# Minibinder variants against an actinomycete polyketide cyclase/dehydrase/lipid transport protein

Target sequence, possibly one domain of the protein: MVEARAQQTMACEPEEFLEFVLDVERYSQVDDKLGNFDWVRRDGNRVEFKFHPGMPGIPSPSPKLVPTMVAEAVLTPGKRVDVGLAPLPKSKLWHRLMTFNASFACEPVDNGTLVTRTMTIEPARAFRWLLNPILRRKLQPNIESEVENARTYIAEHGLSHPEPRTTD

Starting 63-residue binder: MKFNPGALFMAAAAIEALRAYRKNGEFSIEEDDEDEEESELTEEELEQFVEYALRLFLSVINN

In silico complex, binder last:
């Protein structure tokens, strides 16, 4: 099991930050692990979203051959968001390959919100020898960068005024 | 630091696809949309999938 954890004080209220996280297309501006969304669906305190892995400069083969992941983010108002793979039967391949849990926990402080971002990834036993060394090296710096990007984004743009969509 | 765990896990996806094909003679990519069926890969499509997955994995470890 590989765990990464980072903390930053965000210049916003706890609920503002948690709604920013649930707006996954907007949050993907600070989190490079997200992107290539097929759809995003929200039902109250639950957001479900479908996306797929990709890297710049690596063309995908046909659409049939690109596996997708469906994830679920669950809000506990004012406190936290928990993220995991959507329940079976969705993401069957990914459920076979890993256990994934992530969270954003909020604590109000004098100058904003102390956010603790945690991500835990456990490859299936057959793949740990290959994947764990890379995860141990790359996951923690990526999570630290994500949380710093979020802090900077909030400081520059604020969250009480949703960012207007720009035309491409 | 840029890092895509999904791309990293494509190596495991390729290994699982090859294992499933060897054991069962087939492998299907899941369709997570309600309106779509699972899609069984031909042998050529399996090769393309494995190649794509390997390219993603190598991109992650080489950056």
């Amino acid at each position: 099991m590989v765990e990464a954890r980072a903390q930053q004080t965000m210049a916003c209220e706890p609920e503002e930050f948690l709604e920013f996280v649930l707006d996954v297309e907007r949050y993907s501006q600070v989190d490079d692990k997200l992107g290539n969304f097929d759809w995003v669906r929200r039902d109250g305190n639950r957001v479900e979203f479908k996306f797929h892995p990709g890297m710049p400069g690596i063309p995908s083969p046909s659409p049939k051959l690109v596996p997708t992941m469906v994830a679920e983010a669950v809000l506990t108002p004012g406190k936290r968001v928990d993220v995991g793979l959507a329940p079976l039967p969705k993401s069957k391949l990914w459920h076979r390959l890993m256990t994934f849990n992530a969270s954003f926990a909020c604590e109000p402080v004098d100058n904003g919100t102390l956010v603790t971002r945690t991500m835990t990834i456990e490859p299936a036993r057959a793949f740990r020898w290959l994947l764990n060394p890379i995860l141990r090296r790359k996951l923690q710096p990526n999570i630290e960068s994500e949380v710093e990007n979020a802090r900077t984004y909030i400081a520059e743009h604020g969250l009480s005024h949703p960012e207007p969509r720009t035309t491409d | 630091m840029k890092f895509n765990p999904g791309a990293l896990f494509m190596a495991a996806a390729a290994i699982e696809a090859l294992r499933a094909y060897r054991k069962n003679g087939e492998f299907s990519i899941e369709e997570d949309d309600e309106d779509e069926e699972e899609s069984e890969l031909t042998e050529e499509e399996l090769e393309q999938f494995v190649e794509y997955a390997l390219r993603l994995f190598l991109s992650v470890i080489n950056n």

The site combined a hydrophobic helical surface on the target (Trp94, Leu97, Leu131, Ile134, Leu135), its loop from Pro53 to Thr68, and nearby lysines and arginines. The binder met it with two helices and an acidic connecting loop.

All structures and binding effects here were computed, not measured. Each variant was compared with the parent sequence, the best design up to that point. Below, residues belong to the binder unless assigned to the target.

## p.Glu30Ser + p.Ser39Glu

With p.Glu30Ser + p.Ser39Glu present, the binder's predicted hold stayed about the same. In the connecting loop, Ser30 gave up a salt bridge to target Arg96, while Glu39 formed one with target Lys64, perhaps an even trade. The parent sequence was kept.

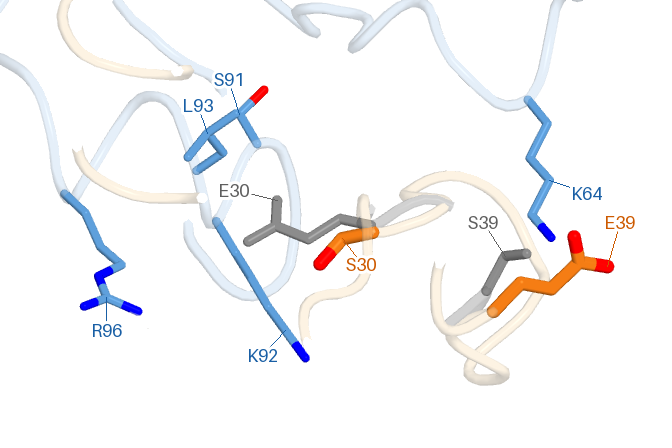
p.Glu30Ser + p.Ser39Glu near target Lys64, Lys92 and Arg96, with old side chains gray, new ones orange and target residues blue. The close-ups each come from a single predicted structure, whose polar contacts are dashed; the discussion ignores those that don't recur across predictions.

## p.Phe3Trp + p.Ala12Ile

The p.Phe3Trp + p.Ala12Ile variant was predicted to bind far less avidly. Phe3 had rested against target Leu135 and Leu139, and Ala12 against target Leu97 and Phe127. No reliable complex emerged; either larger side chain may have crowded the interface.

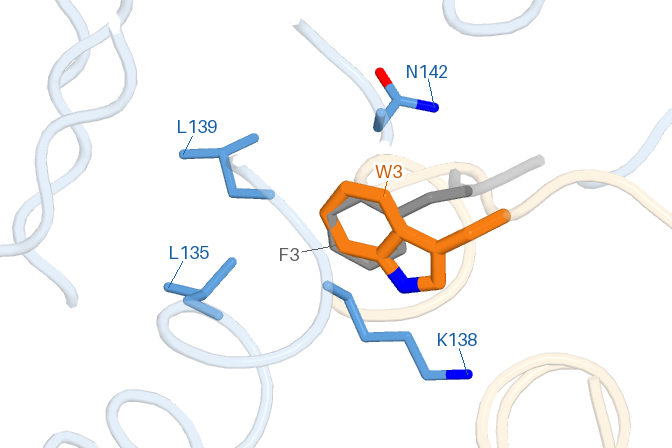
p.Phe3Trp beside target Leu135, Lys138, Leu139 and Asn142.

## p.Asn4Ser + p.Glu30Ser

Through p.Asn4Ser + p.Glu30Ser, predicted affinity fell sharply, and the binder could not be placed with confidence. Ser30 had been tolerated alongside Glu39, so suspicion fell on replacing Asn4, which had hydrogen-bonded to the backbone of target Gly54.

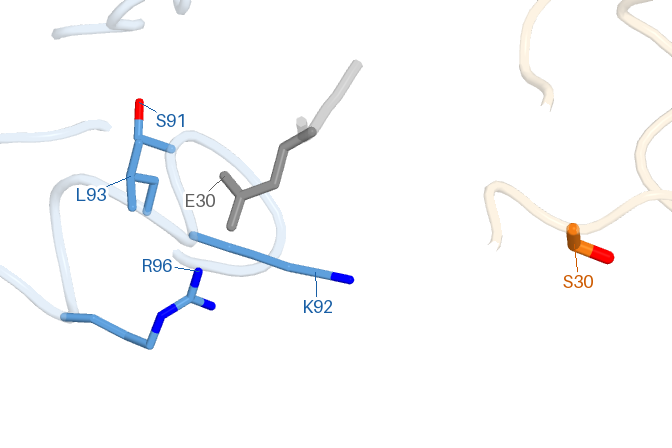
p.Glu30Ser overlaid on the earlier pose, near target Lys92 and Arg96.

## p.Phe9Ala + p.Leu41Phe

The pair p.Phe9Ala + p.Leu41Phe was predicted to be severely detrimental, leaving the binding mode uncertain. In the first helix, Phe9 had filled a pocket including target Trp94, Leu97, Met98 and Leu135, which alanine would leave largely empty. Replacing Leu41, beside target Lys64 and Leu65, may also have contributed.

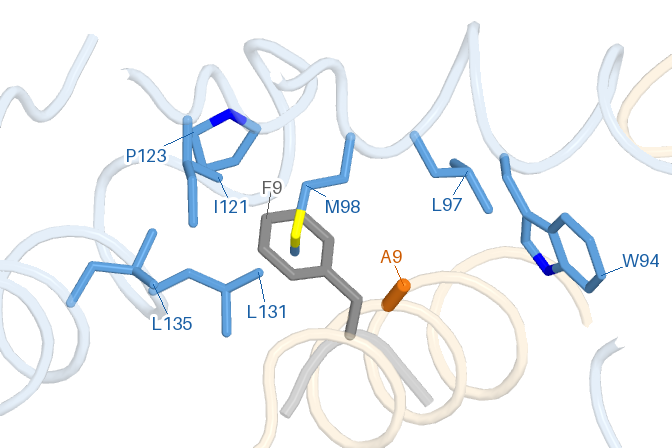
p.Phe9Ala among target Trp94, Leu97, Met98 and Leu135.

## p.Asp33Gly + p.Tyr52Glu

Once p.Asp33Gly + p.Tyr52Glu was introduced, expected affinity was much lower, with no dependable placement. Asp33 had formed a salt bridge with target Lys50. Tyr52, in the second helix, had lain against target Ile58, Pro61 and Val66, a nonpolar surface probably ill suited to glutamate.

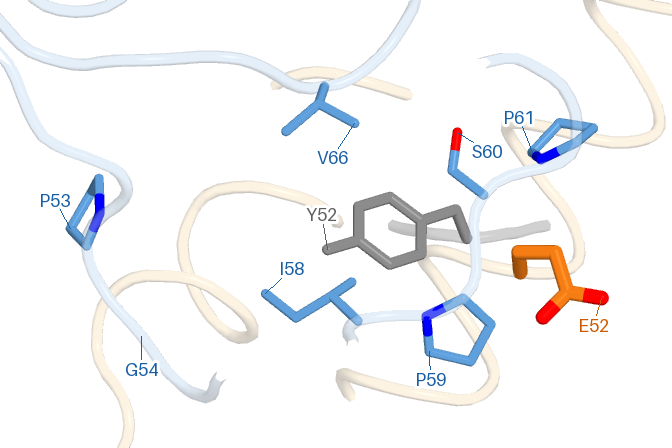
p.Tyr52Glu near target Ile58, Pro61 and Val66.

## p.Glu16Asp + p.Glu31Leu

For p.Glu16Asp + p.Glu31Leu, predicted affinity improved. Asp16 preserved the salt bridge to target Arg96. Whereas Glu31 had lacked a stable partner, Leu31 nestled against target Lys64, Leu65 and Pro67, and its backbone hydrogen-bonded to target Thr68. This new anchorage plausibly helped, and the variant became the parent sequence.

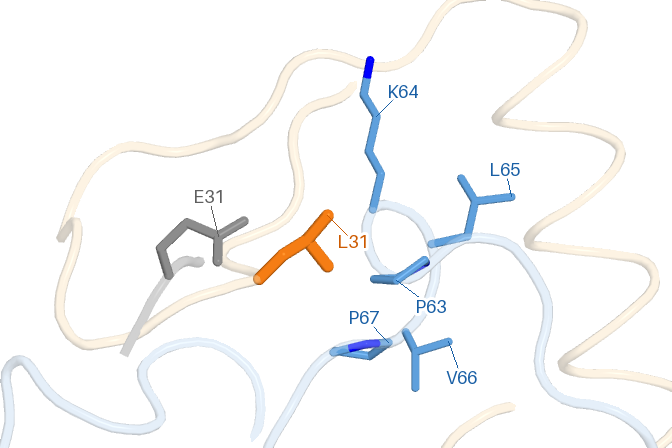
p.Glu31Leu beside target Lys64, Leu65 and Pro67.

## p.Asp35Glu + p.Ser59Pro

With p.Asp35Glu + p.Ser59Pro, the modelled hold loosened greatly. Neither acid at position 35 engaged the target consistently. Pro59 lost serine's contact with target Met55, and Pro5 and Ala7 also lost contacts. Proline lacks a backbone NH and may have distorted the second helix.

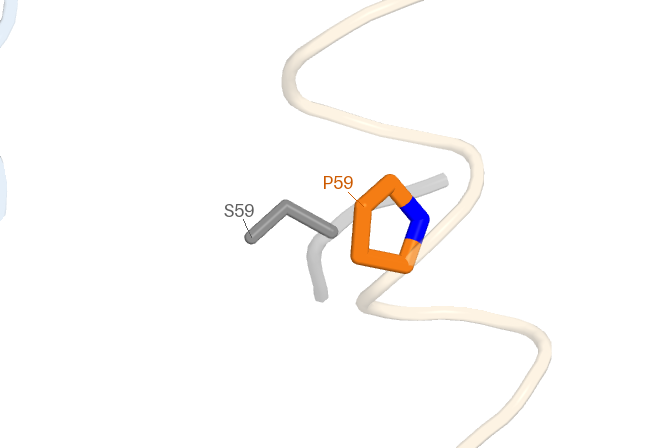
p.Ser59Pro, with the old binder overlaid on the new pose and no target residue close enough to draw.

## p.Asp33Gly + p.Ser59Tyr

The p.Asp33Gly + p.Ser59Tyr variant was predicted to bind more avidly and became the parent sequence. Gly33 exchanged contacts with target Val70 and Lys90 for backbone hydrogen bonds to target Thr68 and Ser91, perhaps because glycine allowed a closer approach. Tyr59 touched target Ile58 as well as Met55. In hindsight, Glu52 looked the likelier liability in the earlier Gly33 variant.

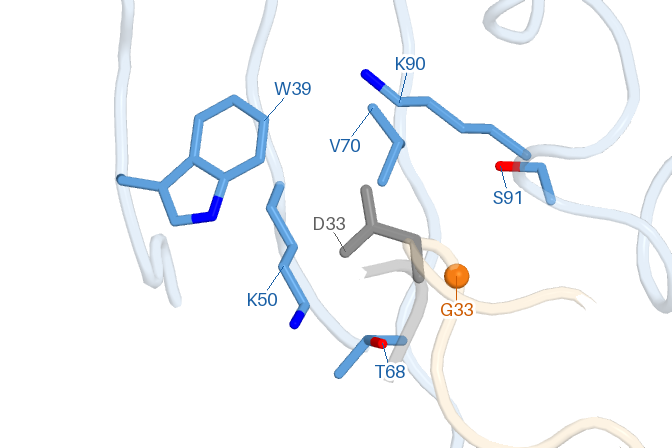
p.Asp33Gly near target Thr68, Val70, Lys90 and Ser91.

## p.Lys2Phe + p.Gly33Asp

Through p.Lys2Phe + p.Gly33Asp, computed affinity dropped steeply. Phe2 added contact with target Met55. Asp33 touched target Val70 and Ser91 but lost glycine's backbone-to-backbone bonds, and Glu30 parted from target Arg96. Earlier parent sequences had carried Asp33, so these contacts did not fully explain so large a drop.

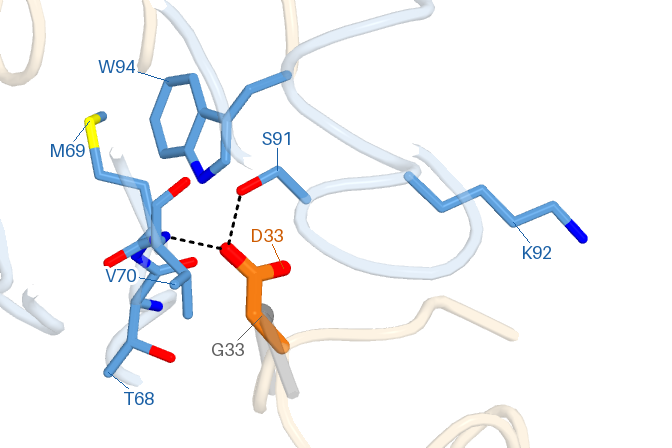
p.Gly33Asp beside target Thr68, Val70 and Ser91.

## p.Leu8Lys + p.Tyr59Phe

The pair p.Leu8Lys + p.Tyr59Phe was predicted to be highly detrimental, and no convincing complex formed. Phe59 removed only a hydroxyl near target Met55 and Ile58. The likelier cause was Lys8, which put a charge where leucine had met target Leu131, Ile134 and Leu135.

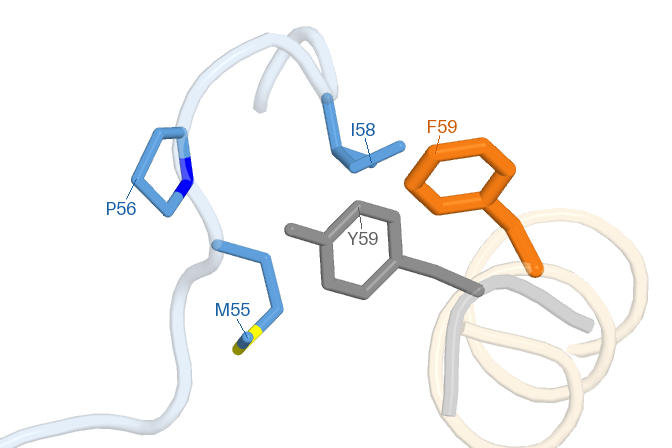
p.Tyr59Phe overlaid on the earlier pose, near target Met55, Pro56 and Ile58.

## p.Leu31Tyr + p.Glu45Ala

Once p.Leu31Tyr + p.Glu45Ala was in place, expected affinity was lower. Tyr31 hydrogen-bonded to the backbone of target Lys64 but lost leucine's contacts with target Leu65, Pro67 and Thr68, suggesting that the ring fitted poorly. Ala45 also gave up a salt bridge to target Lys64.

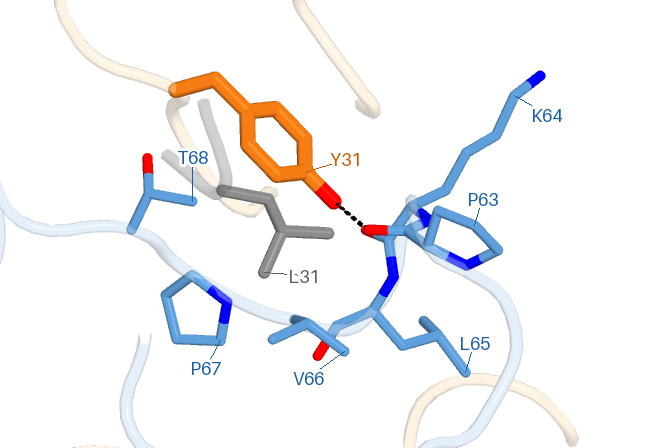
p.Leu31Tyr near target Lys64, Pro67 and Thr68, with the old binder overlaid on the new pose.

## p.Ala7Arg + p.Phe9Tyr

For p.Ala7Arg + p.Phe9Tyr, predicted affinity was greatly diminished and the binder's position unresolved. Arginine may have been too bulky where Ala7 touched target Met55, or the hydroxyl of Tyr9 too polar for the hydrophobic pocket.

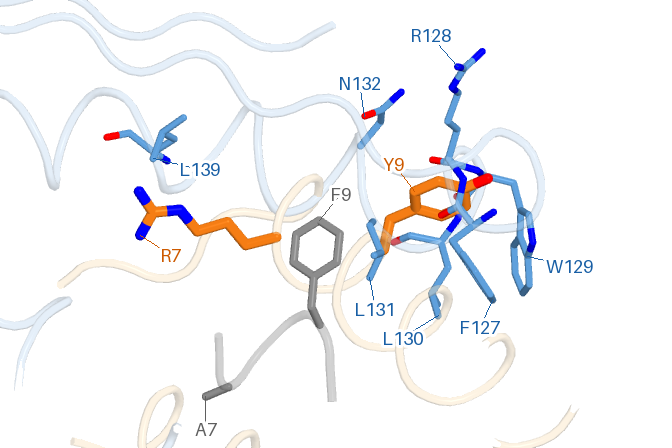
p.Ala7Arg + p.Phe9Tyr overlaid on the earlier pose, near target Phe127, Leu130 and Leu131.

## p.Ala7Ser + p.Glu30Ser

With p.Ala7Ser + p.Glu30Ser, the predicted hold tightened. Ser7 stayed against target Met55 and hydrogen-bonded to the backbone of target Gly54, a bond Asn4 had once supplied. Ser30 lost the salt bridge to target Arg96, while Glu38 gained one with target Lys92, possibly compensating. This variant became the parent sequence.

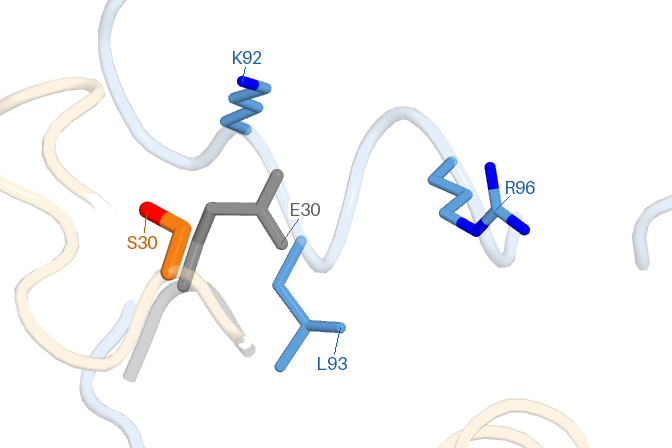
p.Glu30Ser beside target Lys92, Leu93 and Arg96.

## p.Asp16Ala + p.Tyr59Ala

The p.Asp16Ala + p.Tyr59Ala variant was predicted to bind about as well as the parent sequence, which was retained. Ala16 lost the salt bridge to target Arg96, while Ala59 still reached target Met55 and Ile58. Apparently neither that bridge nor the tyrosine ring was essential.

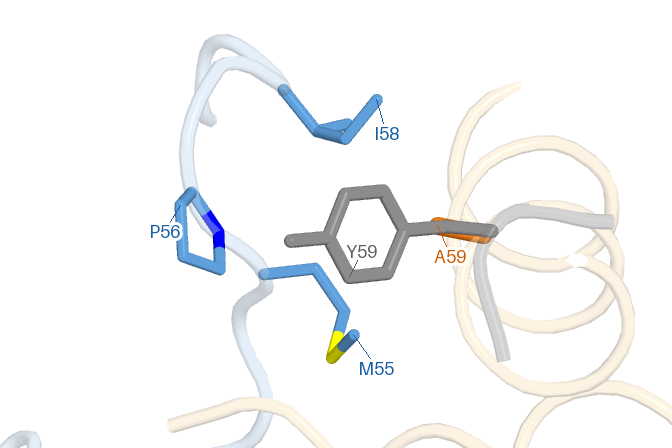
p.Tyr59Ala near target Met55, Pro56 and Ile58.

## p.Gly6Ala + p.Phe57Leu

Through p.Gly6Ala + p.Phe57Leu, modelled affinity fell. Ala6 made firmer contact than glycine with target Pro53 and Trp94, but neighboring Ser7 lost its contacts. Leu57 only grazed target Leu130 and Ile134, which phenylalanine had covered. Either loss could have mattered.

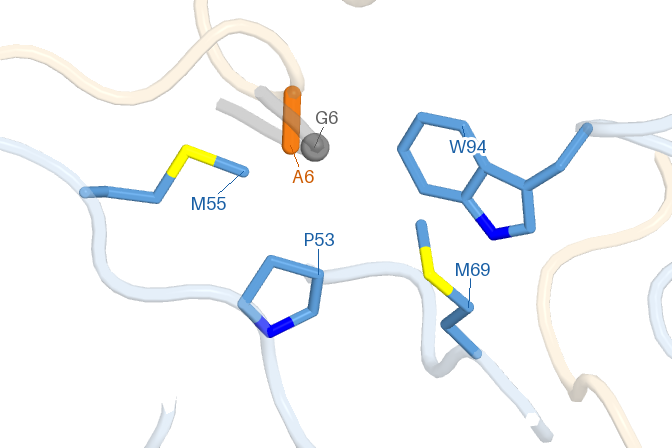
p.Gly6Ala among target Pro53, Met55, Met69 and Trp94.

## p.Leu31Ile + p.Phe57Asp

The pair p.Leu31Ile + p.Phe57Asp was predicted to be strongly detrimental, yielding no trustworthy arrangement. Asp57 put a charge where phenylalanine had faced target Leu130 and Ile134. Beta-branched Ile31 might also have disturbed the backbone pairing with target Thr68.

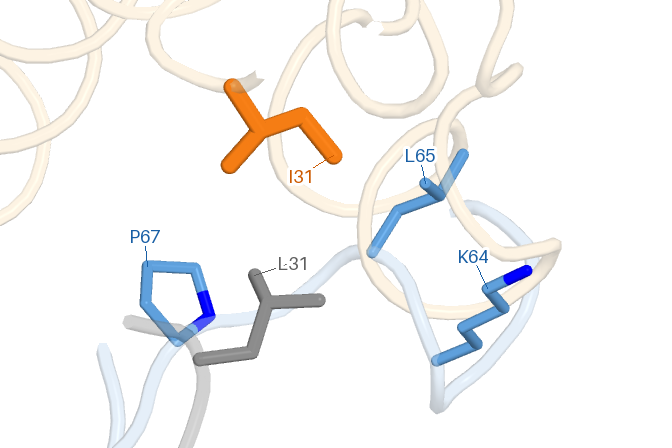
p.Leu31Ile overlaid on the earlier pose, near target Lys64, Leu65 and Pro67.

## p.Leu8His + p.Phe9Met

Once p.Leu8His + p.Phe9Met was introduced, expected affinity was far lower and the docking uncertain. Both positions had lain against target Leu131 and Leu135. Histidine was probably too polar there, and flexible methionine may have filled the pocket less well than a ring.

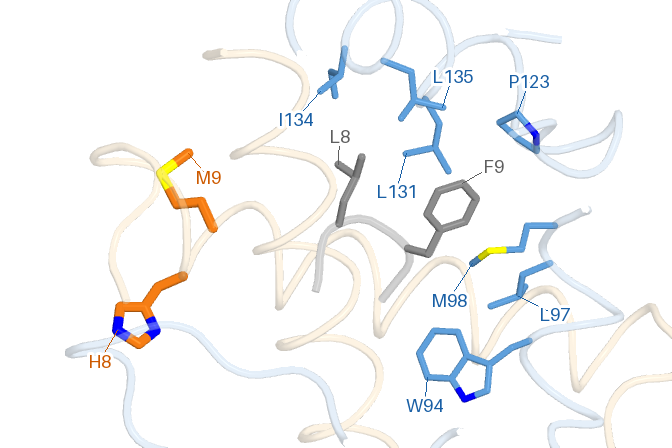
p.Leu8His + p.Phe9Met overlaid on the earlier pose, near target Trp94, Leu131 and Leu135.

## p.Glu38Gln + p.Phe57Gly

For p.Glu38Gln + p.Phe57Gly, predicted affinity was diminished. Neutral Gln38 lost the salt bridge to target Lys92, and Gly57 had no side chain to reach target Leu130 and Ile134. The decline was milder than in the Asp57 variant, hinting that a gap cost less than a charge.

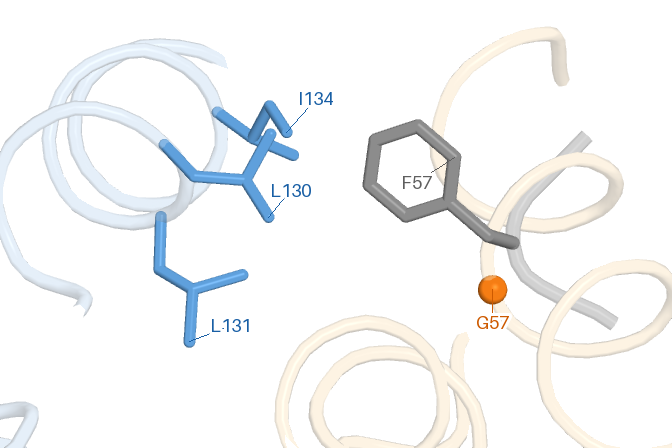
p.Phe57Gly beside target Leu130, Leu131 and Ile134.

## p.Leu56Val + p.Tyr59Leu

With p.Leu56Val + p.Tyr59Leu, the predicted hold loosened drastically. Both residues still touched target Met55 and Ile58, but Val56 and Ser7 lost contact with target Gly54. Position 59 had accepted alanine, so the shorter, less helix-friendly Val56 was the likelier cause, though the contacts hardly explained the magnitude.

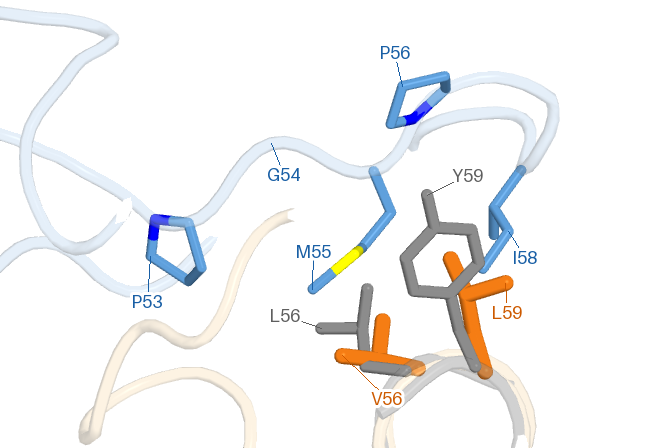
p.Leu56Val + p.Tyr59Leu near target Gly54, Met55 and Ile58.

## What the predictions favored

The best design carried p.Ala7Ser + p.Glu16Asp + p.Glu30Ser + p.Glu31Leu + p.Asp33Gly + p.Ser59Tyr. It was predicted to bind far better than the starting binder, with a confidently modelled interface.

Final sequence: MKFNPGSLFMAAAAIDALRAYRKNGEFSISLDGEDEEESELTEEELEQFVEYALRLFLYVINN

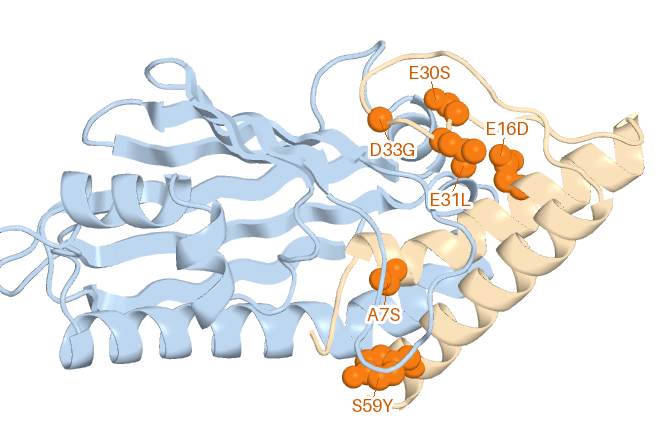
The whole final complex, with the target pale blue, the binder pale orange and side chains differing from the start as orange spheres.

Changes always came in pairs, so individual preferences remained inferences. The predictions favored a hydrophobic core: Phe9 in the pocket by target Trp94 and Leu97, with Phe3, Leu8 and Phe57 along the target's surface from Leu130 to Leu139. Against the target's long loop, they favored aromatic Tyr52, aliphatic Leu56 and a small hydrogen-bond donor, Ser7.

In the connecting loop, Leu31 and Gly33 were favored, pairing their backbones with target Thr68. Acidic side chains at positions 32, 34, 38 and 45 complemented target Lys50, Lys92 and Lys64, whereas salt bridges to target Arg96 appeared dispensable.

The predictions argued against charge at positions 8, 52 and 57, any tested replacement of Phe9, extra bulk at 3, 7, 12 or 31, shorter side chains at 56 or 57, and proline in the second helix.